# Nanobody contacts on a PRC-barrel domain

The target was a PRC-barrel domain-containing protein from the TACK group of archaea, and the sequence used may be one domain of it.

Target sequence: MSSQEEETRTAYGFSIGDKVITDLGVLGTVEDIIDVQGKPYLLIRWKNKSKGAYGFEEIKRYGIKRAPS

Starting binder, a 124-residue nanobody: QVQLVESGGGLVQAGDSLRLACAASGIAFDFYDMGWFRQAPGKEREYIARIDTDGDSTYYADSVKGRYTISRDNAKNTAYLQMNSLKPEDTANYYCAAELYNPGYRGTPLAEYWGQGTQVTVSS

Modelled complex:
């Protein structure tokens, strides 16, 4: 594991721990990435403390992108 | 497959209580708000209660406030609706819904999944 000192799961171009932003400027953090019936979902906690599970279609629908650090 | 299955409906007398349950499978349950809706014959579907992912925040329609209590048990992937002091006008099909927080719009959460409904009939 010398090239990966900490294992980080990724899906749809996102990694656990990534900061994200929506088209309306809502900020969140990818807390985990899980499989639901064979498809990856991002578990995101938003700045207002709400959380949700977002798959490929939801990421497109809400314009979820990696945020500049 | 995502499934939401309501149970606990039935025929009761005015003044009685009922507890509905909504058992979920196939979703990350603790990442969805849970809502209850009802629809009486000839009427529009009414949004009657909601509970957030952690159980910390609730909403109730005025028509049921003080009589109904929503709760959830995330370990059992189940939401509940305790209905007290039932009235004939509470007669309806009751539906649970799993709602995804919409970060791109500050409006009402969107129901992603719906149950099939359970009938509650309250006789006078």
């Amino acid at each position: 594991m010398s090239s990966q000192e900490e294992e980080t799961r990724t899906a749809y171009g996102f990694s656990i721990g990534d900061k994200v932003i929506t088209d309306l400027g809502v900020l969140g953090t990818v807390e985990d990435i899980i499989d639901v019936q064979g498809k990856p979902y991002l578990l995101i906690r938003w700045k207002n403390k709400s959380k949700g599970a977002y798959g490929f279609e939801e990421i497109k629908r809400y314009g979820i992108k990696r945020a500049p650090s | 497959q995502v499934q939401l299955v309501e149970s606990g409906g039935g025929l009761v007398q005015a003044g009685d209580s009922l507890r509905l349950a909504c058992a979920a499978s196939g979703i990350a349950f603790d990442f969805y708000d849970m809502g209850w809706f009802r629809q009486a014959p000839g009427k529009e579907r009414e949004y009657i209660a909601r509970i957030d992912t952690d159980g910390d925040s609730t909403y109730y329609a005025d028509s049921v406030k003080g009589r109904y209590t929503i709760s959830r048990d995330n370990a059992k992937n189940t939401a509940y609706l305790q209905m007290n002091s039932l009235k004939p006008e509470d007669t309806a099909n009751y539906y649970c819904a799993a709602e995804l927080y919409n970060p791109g719009y500050r409006g009402t959460p969107l129901a992603e999944y719906w149950g099939q409904g359970t009938q509650v009939t309250v006789s006078s």

The target's site spanned strands bearing Leu43, Trp46 and Lys51 through Tyr54, nearby loops, and helical residues Glu58, Arg61 and Tyr62. The nanobody met it mainly through its three CDR loops. Numbering is sequential along each chain and follows no antibody scheme. All structures and outcomes were computed, not measured.

## CDR3 at Trp46 and the helix

The first design changed binder tyrosine 101 to threonine. The tyrosine lay against target Trp46 and Ser50 and hydrogen-bonded to Asn48 and, through backbone, Tyr54. Under this swap, predicted affinity went down. No reliable pose emerged, so the cause was uncertain, though threonine may have left those contacts unreplaced.

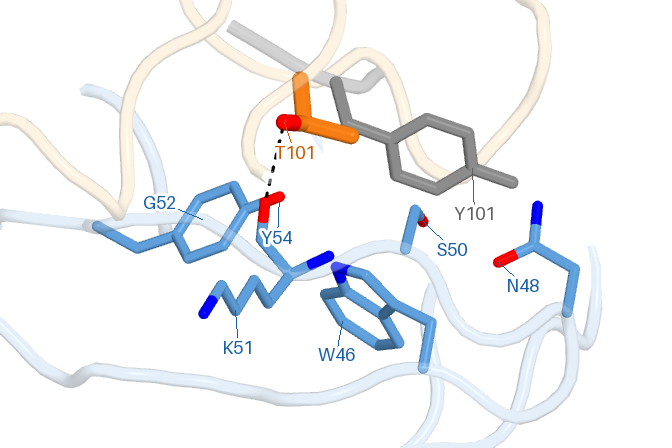
Tyrosine 101 to threonine near Trp46, Asn48 and Ser50, with the old side chain gray, the new one orange and target residues blue. Each close-up shows one of several predicted models, with close polar atoms joined by dashes; only those that persist from model to model count as bonds in the text.

Binder glutamate 112 to lysine replaced a residue that salt-bridged target Arg61 but sat near the like-charged Glu58. This variant was predicted to bind better and became the running best. Lysine paired with Glu58, and binder Asn102 gained a hydrogen bond to target Tyr62. Turning repulsion into attraction probably outweighed the lost bridge.

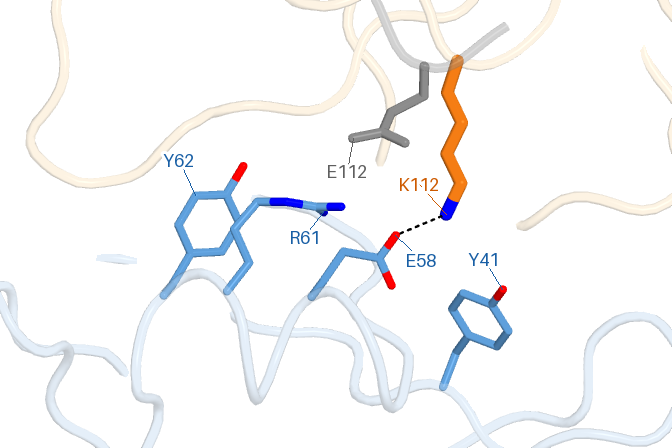
Glutamate 112 to lysine beside target Glu58, Arg61 and Tyr62.

## The central strands and their edges

Binder tyrosine 32, resting on target Ala53, was changed to phenylalanine. Following the swap, the binder was predicted to bind far more weakly. The ring kept no steady contact, binder Leu100 left target Gly52 and Ala53, and Asn102 lost its hydrogen bond. The contacts did not explain why removing a hydroxyl did so much.

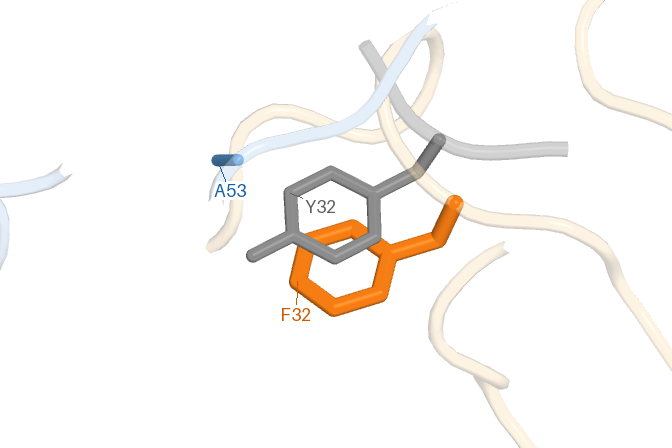
Tyrosine 32 to phenylalanine beside target Ala53.

The next design combined aspartate 30 to glutamate, leucine 100 to asparagine and proline 103 to valine. On the target, the aspartate bridged Lys51, the leucine covered Gly52 through Tyr54 and Glu58, and the proline nestled among Thr22, Val26, Trp46, Tyr54 and Tyr62. Set against the running best, its computed binding was far inferior. It had no dependable pose, perhaps because nonpolar packing was disrupted.

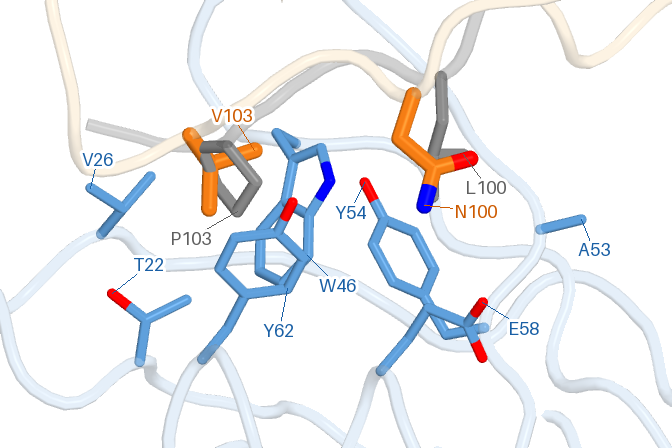
Proline 103 to valine and leucine 100 to asparagine near target Trp46, Tyr54 and Tyr62.

Binder threonine 53, which leaned on target Lys51, became serine. Predicted affinity held about steady, and threonine stayed. Serine only grazed Lys51 and binder Asp30 lost its salt bridge there, suggesting that neither contact was decisive.

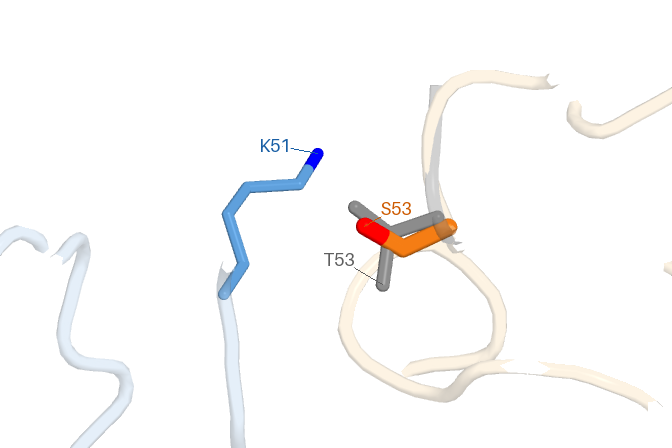
Threonine 53 to serine beside target Lys51.

Phenylalanine 31 to threonine, asparagine 102 to leucine and proline 103 to methionine came together. The phenylalanine covered target Leu43, Lys51 and Gly52, the asparagine bonded to Tyr62, and the proline sat in its aromatic cluster. The variant was predicted to bind far worse. Its placement was unresolved, and no single swap could be blamed.

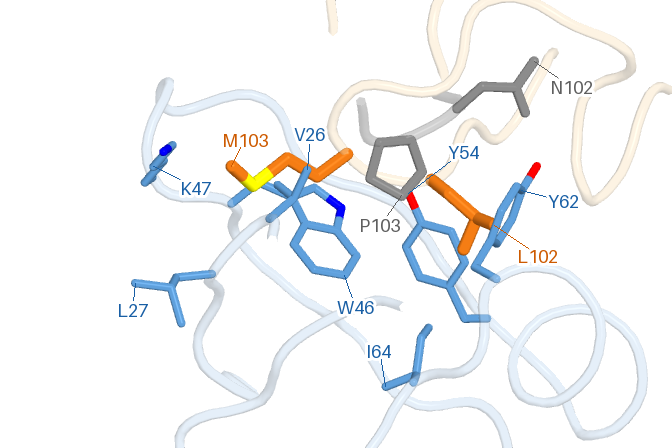
Proline 103 to methionine and asparagine 102 to leucine, laid onto the earlier pose near target Trp46, Tyr54 and Tyr62.

Another design made tyrosine 32 to leucine, tyrosine 101 to phenylalanine and proline 103 to valine, at the contacts with target Ala53, Asn48 and Trp46 respectively. Modelled binding was then far weaker, with no trustworthy pose. All the replacements were hydrophobic, so shape or hydrogen bonding presumably mattered too.

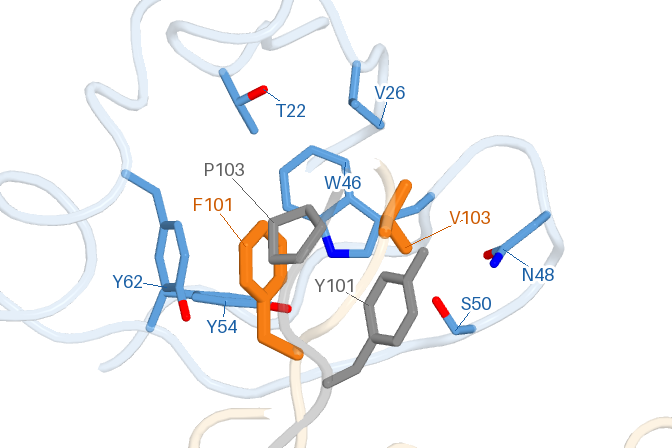
Tyrosine 101 to phenylalanine and proline 103 to valine near target Trp46, Asn48 and Tyr54.

Aspartate 30 to threonine, leucine 100 to phenylalanine and tyrosine 105 to glutamate altered residues touching target Lys51, Gly52 through Tyr54, and Leu24 respectively. Against the running best, predicted binding proved far inferior. No clear pose formed, leaving crowding and the changed charges as possible causes.

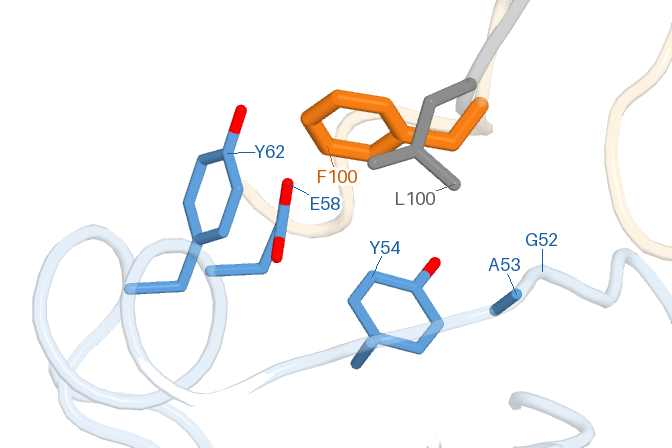
Leucine 100 to phenylalanine near target Ala53, Tyr54 and Glu58.

Leucine 100 to lysine, tyrosine 101 to glycine and asparagine 102 to serine rewrote the stretch lying across target Tyr54, Trp46 and Tyr62. Under these swaps, predicted affinity fell steeply. The model found no settled pose, plausibly because the loop lost nonpolar surface and gained flexibility.

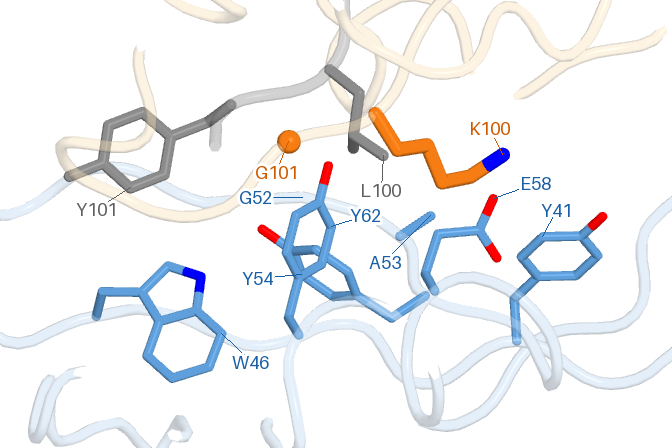
Leucine 100 to lysine and tyrosine 101 to glycine near target Trp46, Tyr54 and Glu58.

Next came tyrosine 101 to arginine, tyrosine 105 to asparagine and lysine 112 to leucine, whose old partners included target Trp46, Leu24 and Glu58 respectively. This variant was predicted to bind worse. Arginine kept Ser50 and the backbone bond to Tyr54 but lost Trp46 and Asn48, while the other new residues scarcely reached their partners. These losses, including the Glu58 salt bridge, probably added up.

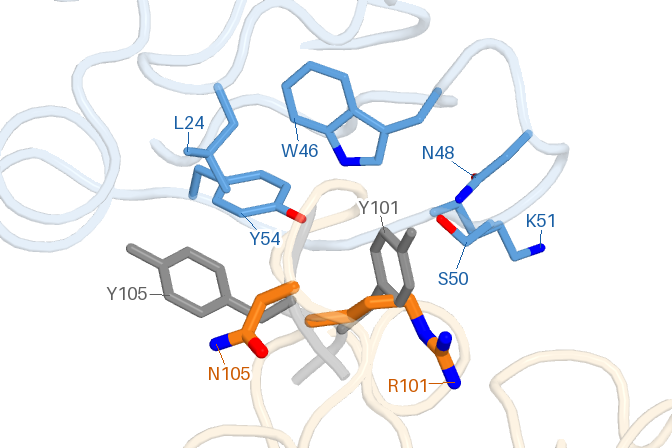
Tyrosine 101 to arginine and tyrosine 105 to asparagine near target Leu24, Trp46 and Ser50.

Phenylalanine 31 to asparagine, threonine 53 to lysine and leucine 100 to methionine changed two neighbors of target Lys51 and one of Tyr54. Following them, the binder was expected to bind far more weakly. The pose was indeterminate, though a lost ring and a positive charge near Lys51 were both plausible liabilities.

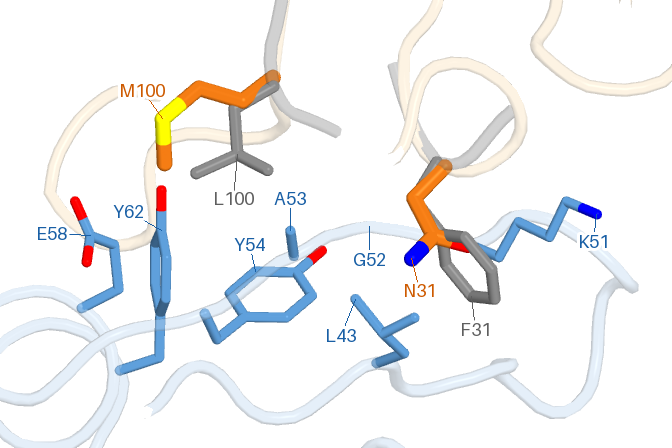
Leucine 100 to methionine and phenylalanine 31 to asparagine, laid onto the earlier pose near target Leu43, Lys51 and Tyr54.

## The Leu43 patch and the adjoining loop contacts

Alanine 28 to proline, threonine 53 to proline and tyrosine 101 to aspartate replaced residues resting on target Leu43, Lys51 and Trp46 respectively. Predicted binding was indistinguishable from that of the running best, which was retained. Binder Pro28 reached Ile34 and Val36 as well as Leu43, and Pro53 stayed on Lys51. Asp101 hydrogen-bonded to Ser50 and kept the backbone bond to Tyr54. These contacts may have offset the missing ring, which was evidently not indispensable.

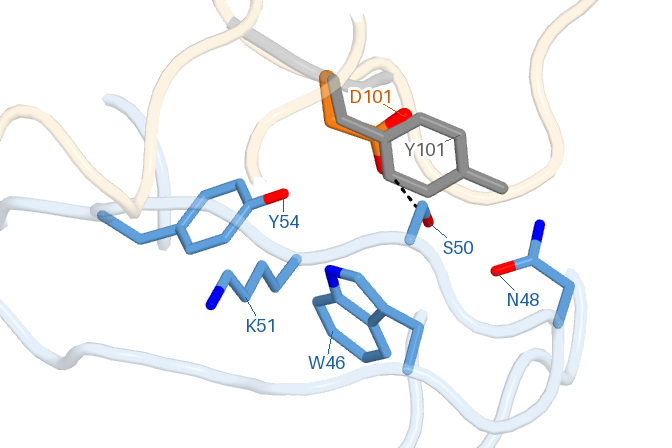
Tyrosine 101 to aspartate near target Trp46, Ser50 and Tyr54.

Alanine 28 to proline was then joined by tyrosine 32 to phenylalanine and threonine 53 to serine, at the contacts with target Leu43, Ala53 and Lys51. Predicted affinity went up, and all three swaps entered the running best. Pro28 packed against Ile34 and Leu43, Phe32 held Ala53, and Ser53 brushed Lys51, although binder Leu100 withdrew from Gly52 through Tyr54. Alone, the phenylalanine had been harmful and the serine neutral. Proline's packing and stiffness were therefore a likely help, but it was never tested singly.

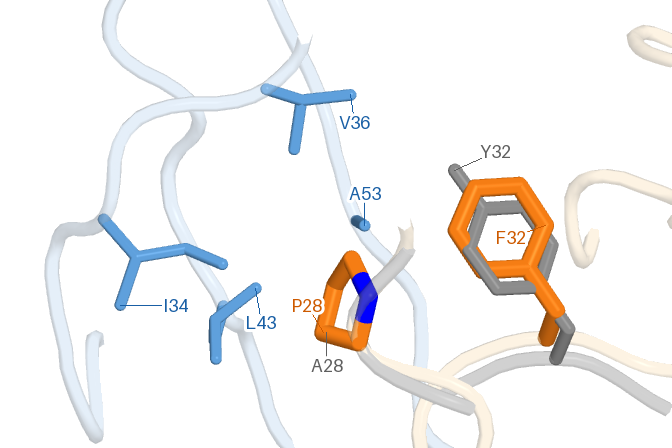
Alanine 28 to proline and tyrosine 32 to phenylalanine near target Ile34, Leu43 and Ala53.

Phenylalanine 31 to serine, proline 103 to serine and lysine 112 to valine changed the partners of target Leu43, the Trp46 cluster and Glu58. The variant was predicted to bind far worse. It lacked a credible pose, probably because packing and a charge pair were removed together.

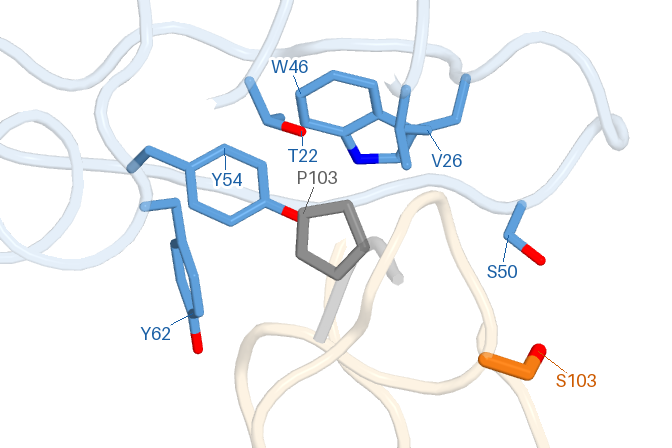
Proline 103 to serine, laid onto the earlier pose near target Val26, Trp46 and Tyr54.

Proline 28 to phenylalanine, phenylalanine 31 to arginine and glycine 104 to phenylalanine followed. The first two old residues shared target Leu43, and the glycine skimmed Leu24 and Val26. Modelled binding became far weaker. No firm pose remained; added bulk or arginine's charge near target Lys51 may have been responsible.

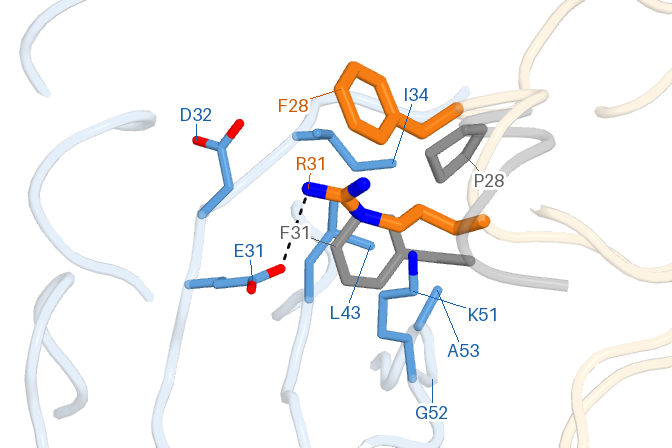
Phenylalanine 31 to arginine and proline 28 to phenylalanine near target Ile34, Leu43 and Lys51.

Another design combined phenylalanine 31 to tyrosine, aspartate 33 to glutamate and tyrosine 105 to arginine. The phenylalanine lay on target Leu43, Lys51 and Gly52, the aspartate had no stable partner, and the tyrosine by now hardly met Leu24. Its computed binding was superior, making it the running best. Binder Tyr31 preserved the ring's packing and added a hydrogen bond to target Glu31. Arg105 settled against Leu24, while Glu33 still had no steady contact. Either new contact could have helped, and neither was isolated.

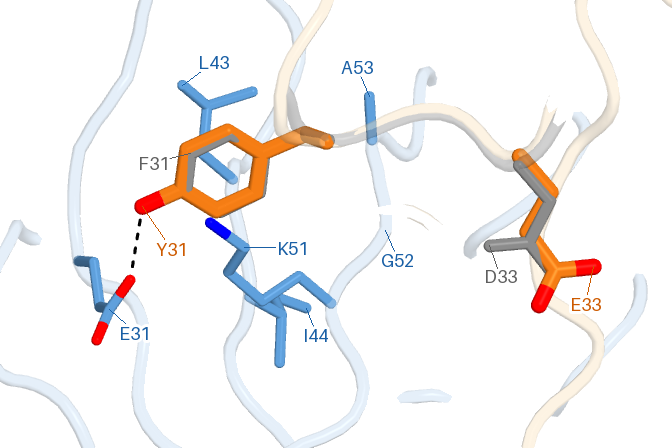
Phenylalanine 31 to tyrosine and aspartate 33 to glutamate near target Glu31, Leu43 and Lys51.

## Around Lys51

Tyrosine 31 to glutamate, aspartate 54 to serine and tyrosine 101 to serine replaced the rings on target Leu43 and Trp46 and an acid bridging Lys51. Under these swaps, predicted affinity dropped sharply. No pose was dependable. Lost packing, the broken bridge and an acid near target Glu31 could each have contributed.

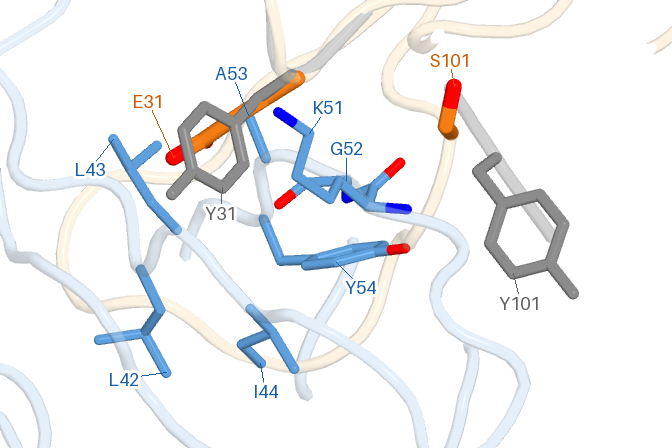
Tyrosine 101 to serine and tyrosine 31 to glutamate, laid onto the earlier pose near target Leu43, Lys51 and Tyr54.

Tyrosine 31 to aspartate, aspartate 54 to tryptophan and proline 103 to phenylalanine changed the contacts with target Leu43, Lys51 and the Trp46 cluster. This variant was predicted to bind far worse and could not be placed reliably. The new rings may have been too bulky, and position 31 had again lost its own.

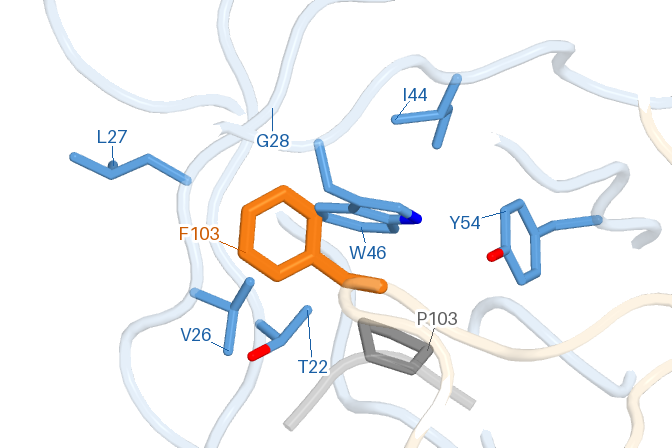
Proline 103 to phenylalanine, laid onto the earlier pose near target Val26, Trp46 and Tyr54.

## What the site favors

The best design overall carried Pro28, Tyr31, Phe32, Glu33, Ser53, Arg105 and Lys112. It was predicted to bind far better than the start, with a confidently modelled interface.

Final sequence: QVQLVESGGGLVQAGDSLRLACAASGIPFDYFEMGWFRQAPGKEREYIARIDSDGDSTYYADSVKGRYTISRDNAKNTAYLQMNSLKPEDTANYYCAAELYNPGRRGTPLAKYWGQGTQVTVSS

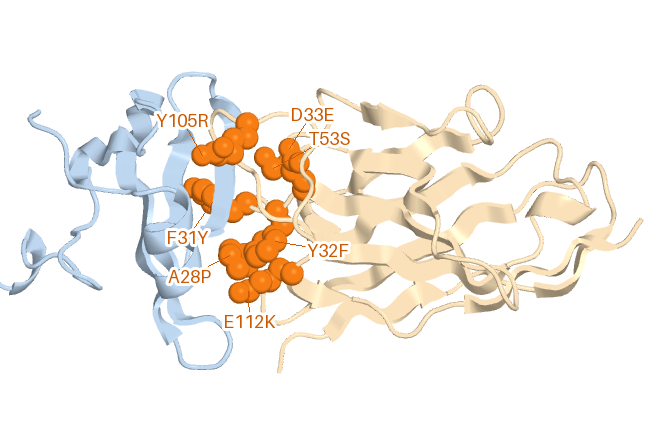
The final complex, with the target pale blue, the binder pale orange and side chains that differ from the start as orange spheres.

The predictions favored a positive charge at binder position 112 facing target Glu58, the only gain traced to a single swap. They also favored proline at 28 against target Ile34 and Leu43, and an aromatic at 31 over Leu43, Lys51 and Gly52, with tyrosine able to reach Glu31. Binder Asp30 and Asp54 complemented target Lys51, while the ring at 32 depended on its context.

In CDR3, the favored arrangement kept Leu100 by target Glu58, Tyr101 on Trp46 and Asn48, Asn102 on Tyr62, Pro103 among Val26, Trp46, Tyr54 and Tyr62, and Arg105 on Leu24. Every design that replaced Leu100 or Pro103, or removed the ring at 31, fared far worse, although always alongside other swaps. The predictions argued against those changes and against an acid facing target Glu58.